Q: What surface does this nanobody cover on its target, a DUF7352 domain-containing protein from Lachnospiraceae?
Target: MLIYKEQLPEDTMDVRLLELPFSTVEAARKAVLKIDMQYGTPCMWYQADAEEQCLISGKKNSFLVMAIGTGHDWGHVLSRDGYIGTALLYDGALVLHYFLLEKPNTEKTETEKQETKQ
Starting nanobody: QVQLVEYGGGSVQAGGYLRLSCVASGSSIERYNMGWYRQAPGKERELVASIGKYDVTGYADSVKGRFTISRDNAKNTVYLQMNSLKPEDTAVYYCAARRPGRGAPTYWGQGTQVTVSS

The predicted pose of the binder on its target:
Amino acid sequence: MLIYKEQLPEDTMDVRLLELPFSTVEAARKAVLKIDMQYGTPCMWYQADAEEQCLISGKKNSFLVMAIGTGHDWGHVLSRDGYIGTALLYDGALVLHYFLLEKPNTEKTETEKQETKQ
Amino acid sequence: QVQLVEYGGGSVQAGGYLRLSCVASGSSIERYNMGWYRQAPGKERELVASIGKYDVTGYADSVKGRFTISRDNAKNTVYLQMNSLKPEDTAVYYCAARRPGRGAPTYWGQGTQVTVSS
Repeated sequence: MLIYKEQLPEDTMDVRLLELPFSTVEAARKAVLKIDMQYGTPCMWYQADAEEQCLISGKKNSFLVMAIGTGHDWGHVLSRDGYIGTALLYDGALVLHYFLLEKPNTEKTETEKQETKQ
Repeated sequence: QVQLVEYGGGSVQAGGYLRLSCVASGSSIERYNMGWYRQAPGKERELVASIGKYDVTGYADSVKGRFTISRDNAKNTVYLQMNSLKPEDTAVYYCAARRPGRGAPTYWGQGTQVTVSS
């Protein structure tokens, strides 16, 4: 069981793709330990089993992390369930709230579902 | 330097539908968080729907499940499909473009009137 780190977006309304060793966005959210600043950079620390399920299988999945500034328009349409933490950038001059999201479905997922349905 | 032009407004009966288009020129819409806003008489302009990087979408609670935002990057166009229209949806609808990191849109269209009769 190891603790890993990912760098987060530094601009409001920005989105970053994360490859994480979790099968669902719910598992990824639950694994988040802290959102905080390290050397002026917003980071997410999370706990994953380095020796078991996702890492042994070699399976990582894509998730999205979105940054939303306080009082910015996009925030009223995001689910509270996706919230993972807040960072204060520039000694609090910019406050970003982070949401971990499922990557939107693609047409490839529907094709693979049809081909593997047994 | 980005021009946005809305199309598709008009009058419909309650329960009807309309599809708005926003055609952009001067820059690719992929660079922006695109949004639809509306302003009813006597009210402040409000965000209705947004679409950003990786096709992350957001909706105001009042339209969720009835409106769908989408885009066609090849045509440099953003759409708003409005179903199950209500008299409360009567407003001028604006297309807007926002760069990530900005608290407000940089570019606005001229608006198109949507009127929903009882």

A: It covers strands bearing the target's M13, V15, L17 and L64, and a loop bearing D73 and W74. Numbering is sequential along each chain, not an antibody scheme. All structures and binding outcomes here are computer predictions, not measurements.

Q: How should G58→A, in the binder's CDR2, affect complex formation?

A: It is predicted to be strongly disfavoured. G58 only grazes the target's W74 and V77, yet with alanine no reliable pose emerges. The site may need glycine's small size or backbone freedom.

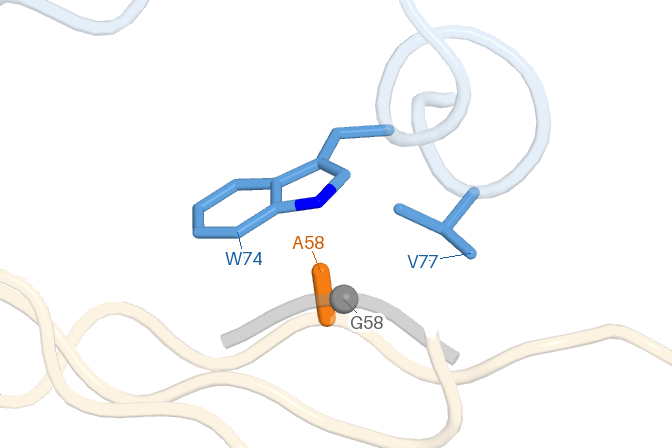
G58→A near W74 and V77, with the old side chain gray, the new one orange and target residues blue. Throughout, dashed lines are the polar contacts of just the one model drawn; the description keeps to bonds found in a majority of the models.

Q: Would Y54→F, also in CDR2, leave binding unaffected?

A: Yes, essentially, as modelled. Either ring rests on the target's V15, L17 and L64, so the hydroxyl seems dispensable. The binder's K53 gains a salt bridge to D14 and a hydrogen bond to V15's backbone, without net benefit.

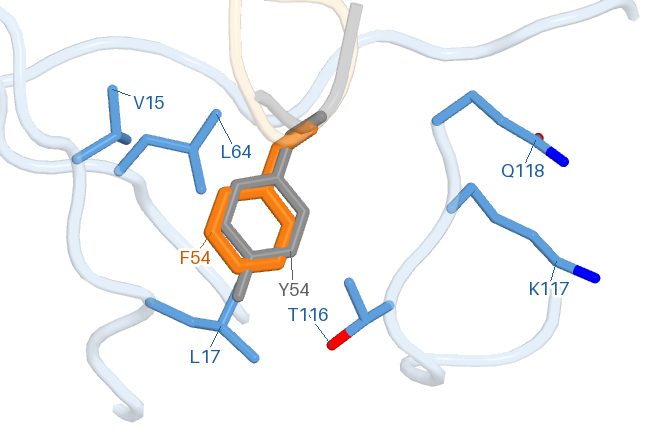
Y54→F with target V15, L17 and L64.

Q: How does R98→P, in CDR3, fare against the working design?

A: Worse, by prediction. Proline keeps arginine's contact with the target's M13 but loses the salt bridge to D73. The binder's N33 now leans on M13, while its G101 loses a backbone hydrogen bond to T12. Lost charge and a stiffer loop could both contribute.

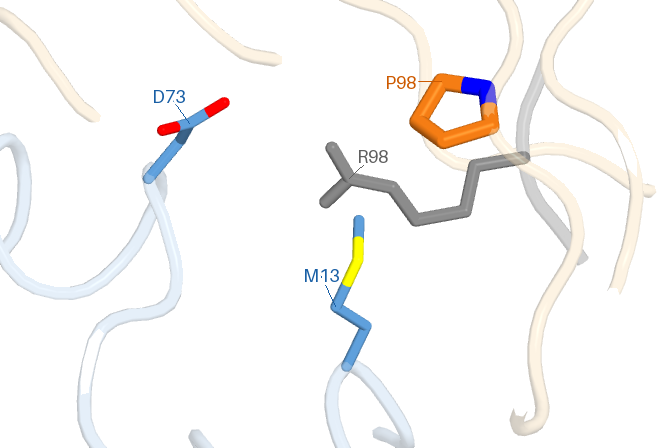
R98→P with target M13 and D73.

Q: Is G52→Y, in CDR2, positive, negative or null for affinity?

A: Positive, most likely, and this variant becomes the working design. Glycine hardly reaches the target's W74, whereas tyrosine lies against M13, M66 and W74, plausibly filling a hydrophobic gap. The binder's K53 also pairs with D14 and its Y54 meets R16, though its V56 leaves W74.

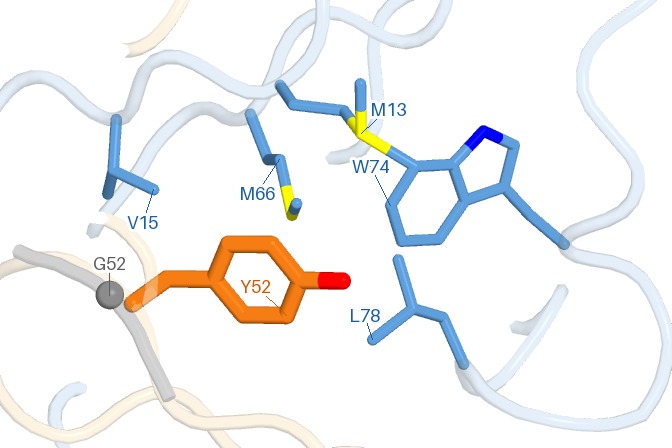
G52→Y with target M13, M66 and W74.

Q: What does CDR2's Y59→L do to complex formation?

A: It is predicted to change little. Tyrosine skims the target's H76 and V77, and leucine just H76, so the ring apparently contributes little.

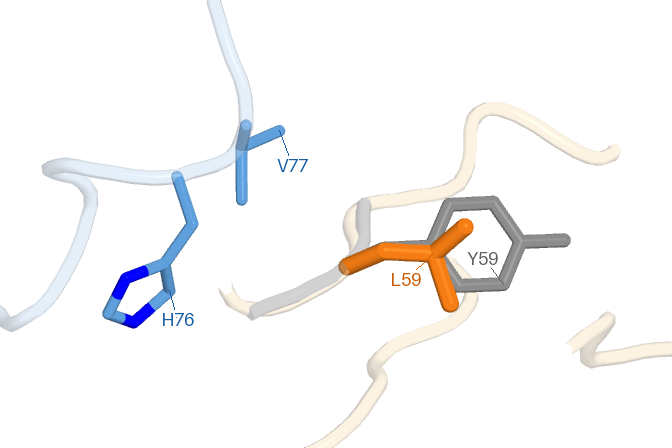
Y59→L with target H76 and V77.

Q: Is binding indifferent to V56→L, in CDR2?

A: Essentially yes, in the prediction. Valine sits against the target's V15 and L101, leucine against L64 and L101, trading one hydrophobic contact for another. The binder's L47 gains contact with H76, while its K53 slips off V15.

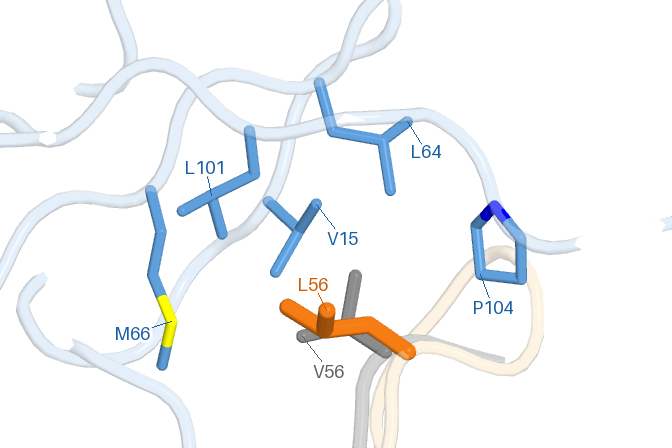
V56→L with target V15, L64 and L101.

Q: How does G58→L compare with the working design?

A: It is predicted to fare far worse. Glycine lightly brushes the target's V77, and leucine yields no dependable pose. Even a hydrophobic side chain seems hard to accommodate here.

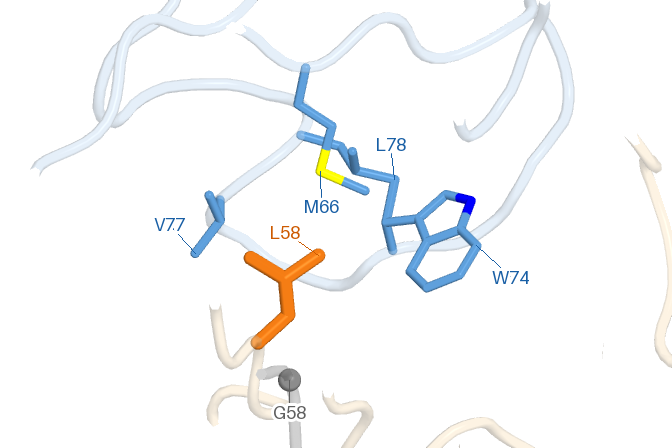
G58→L with target W74, V77 and L78.

Q: How would you rate Y59→N for affinity?

A: Null, most likely. Asparagine grazes the target's G75 and H76 instead of H76 and V77. Aromatic, aliphatic and polar residues perform alike, suggesting a peripheral side chain.

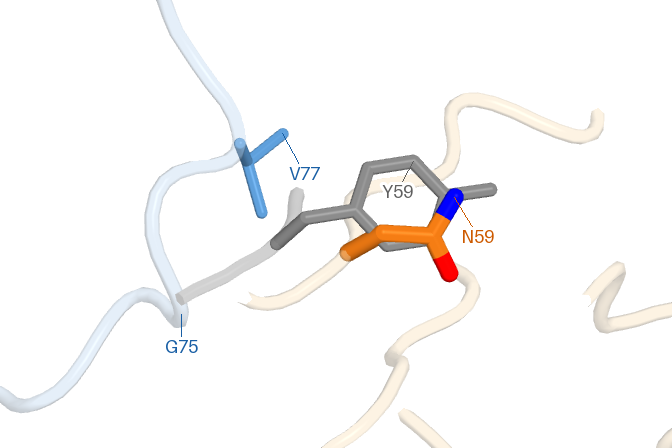
Y59→N with target G75 and V77.

Q: What is the outlook for complex formation with Y52→R?

A: It is predicted to be heavily disfavoured. Tyrosine nestles against the target's M13, M66 and W74, while arginine gives no trustworthy pose. A charge probably suits that nonpolar patch poorly.

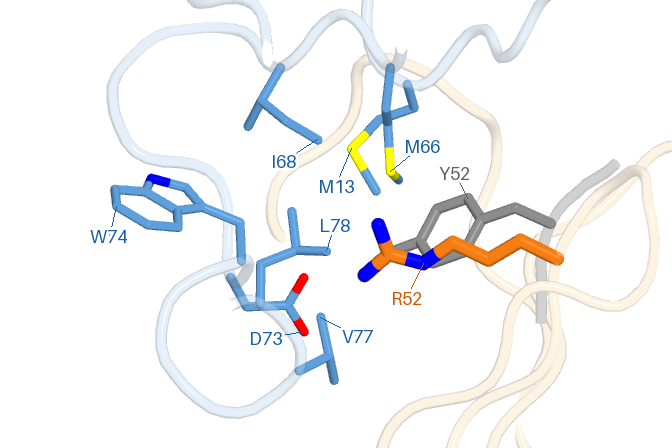
Y52→R with target M13, M66 and W74.

Q: Would S50→A, in CDR2, leave binding as it is?

A: Yes, it is expected to stay about level. Serine only skirts the target's V77, and alanine settles against W74. Either small residue seems to fit.

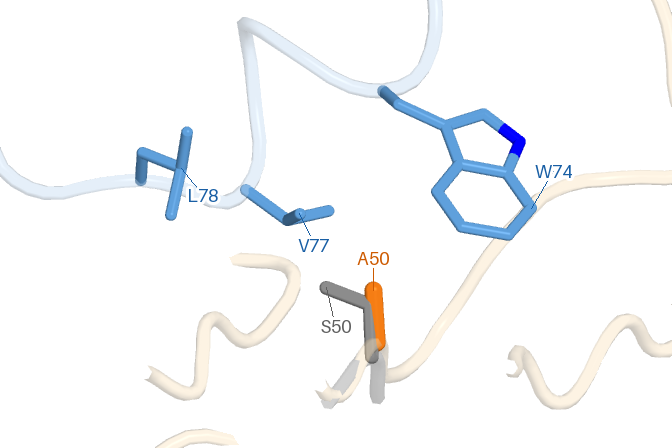
S50→A with target W74, V77 and L78.

Q: How does N33→Y, in CDR1, fare?

A: Worse, as computed. Both residues hydrogen-bond to the backbone of the target's M13, and tyrosine also presses against that residue. The pose shifts, and the binder's Y52 leaves M66 for D14 and V15. The added bulk may displace Y52 from a better seat.

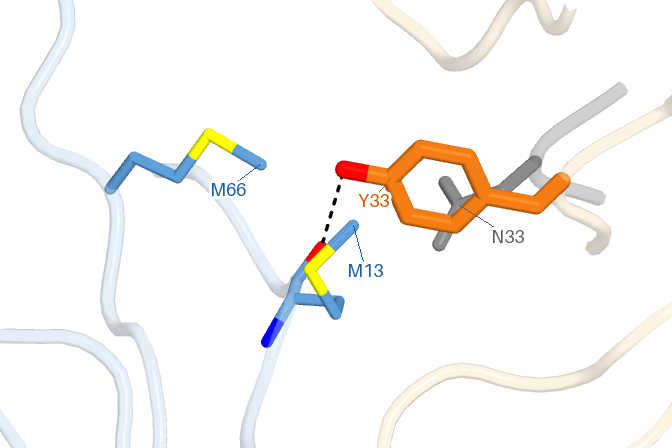
N33→Y with target M13 and M66.

Q: Is G58→R positive, negative or null for affinity?

A: Strongly negative, most likely. Arginine lies against the target's W74, where glycine merely brushes V77. The added contact evidently does not repay the cost, perhaps crowding or backbone strain.

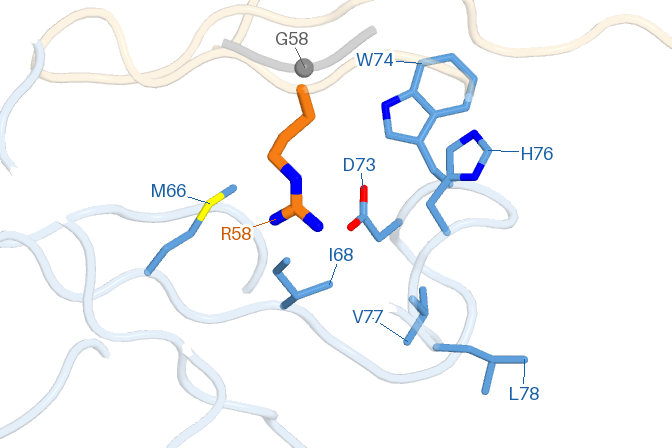
G58→R with target W74, H76 and V77.

Q: What do you predict for complex formation with Y52→N?

A: It should be sharply disfavoured. No convincing pose is found once the ring against the target's M13, M66 and W74 is gone. Asparagine is probably too short and polar to replace it. Since the original glycine does allow a pose, lost bulk alone seems an incomplete explanation.

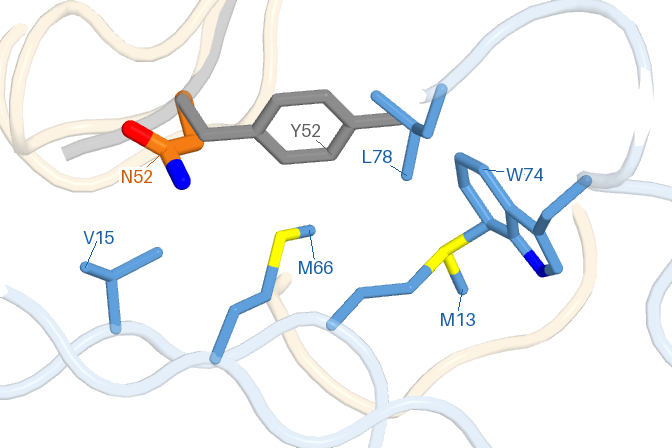
Y52→N laid onto the earlier design's pose, with target M13, M66 and W74.

Q: With Y52 now present, would G58→A leave binding unaffected?

A: No, predicted binding drops, though less steeply than in the starting design. Alanine meets the target's W74, replacing glycine's faint contact with V77. That contact does not explain the loss, but even a methyl group appears costly.

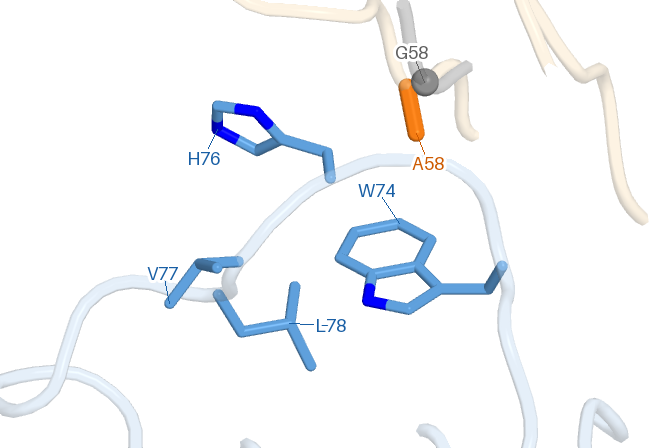
G58→A with target W74, H76 and V77.

Q: How does V56→T compare with the working design?

A: It is predicted to fare worse. Valine's firm contacts with the target's V15 and L101 give way to glancing ones with these and L64, M66 and P104. Threonine has a similar shape, so its hydroxyl is the likely liability in these oily surroundings.

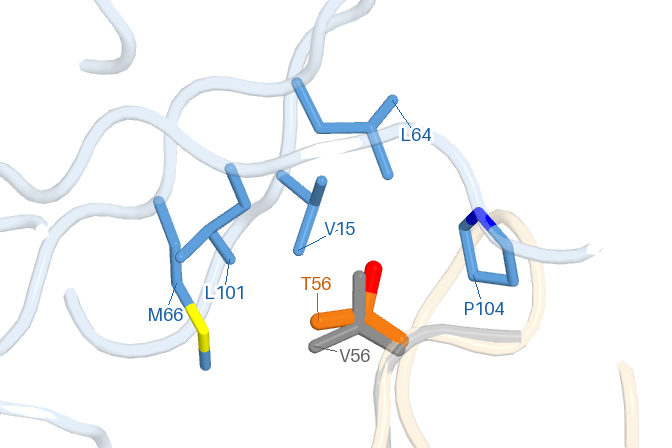
V56→T with target V15, L64 and L101.

Q: How would you rate A104→G, in CDR3, for affinity?

A: Strongly positive, most likely, and it joins G52→Y in the working design. Neither residue holds a steady target contact, so the effect seems indirect. The binder's R98 leaves M13 and regains its salt bridge to D73, its R102 hydrogen-bonds to A93's backbone, and its L47 meets H76. Glycine may let CDR3 settle more favourably.

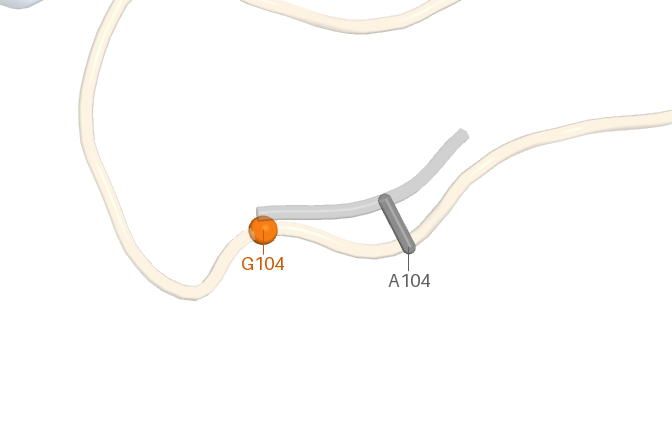
A104→G, with the old binder laid onto the new pose and no target residue close enough to draw.

Q: Which design comes out best overall?

A: The one carrying G52→Y/A104→G. It is predicted to bind far better than the start, with a confidently modelled interface.
Final nanobody: QVQLVEYGGGSVQAGGYLRLSCVASGSSIERYNMGWYRQAPGKERELVASIYKYDVTGYADSVKGRFTISRDNAKNTVYLQMNSLKPEDTAVYYCAARRPGRGGPTYWGQGTQVTVSS

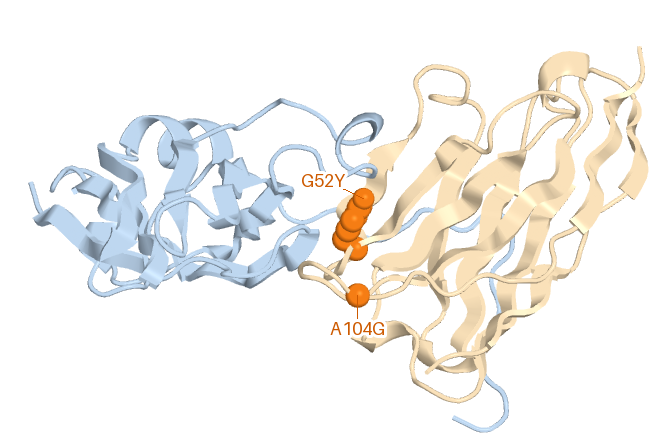
The whole final complex, with the target pale blue, the binder pale orange and side chains that differ from the start as orange spheres.

Q: What does this target want from a binder?

A: The predictions favour hydrophobic cover from CDR2: tyrosine at 52 against the target's M13, M66, W74 and L78, an aromatic ring at 54 over V15, L17 and L64, and valine or leucine at 56 beside L101. The binder's framework residues Y37 and L47 help enclose W74.

Polar contacts surround this core. The binder's R98 pairs with D73 and its K53 with D14, while its N33, G101 and R102 hydrogen-bond to the target's backbone. Glycine is favoured at binder positions 58 and 104. Position 50 accepts serine or alanine, and 59 tolerates varied side chains.

The predictions argue against adding a side chain at 58, arginine or asparagine at 52, threonine at 56, a bulky ring at 33 and proline at 98.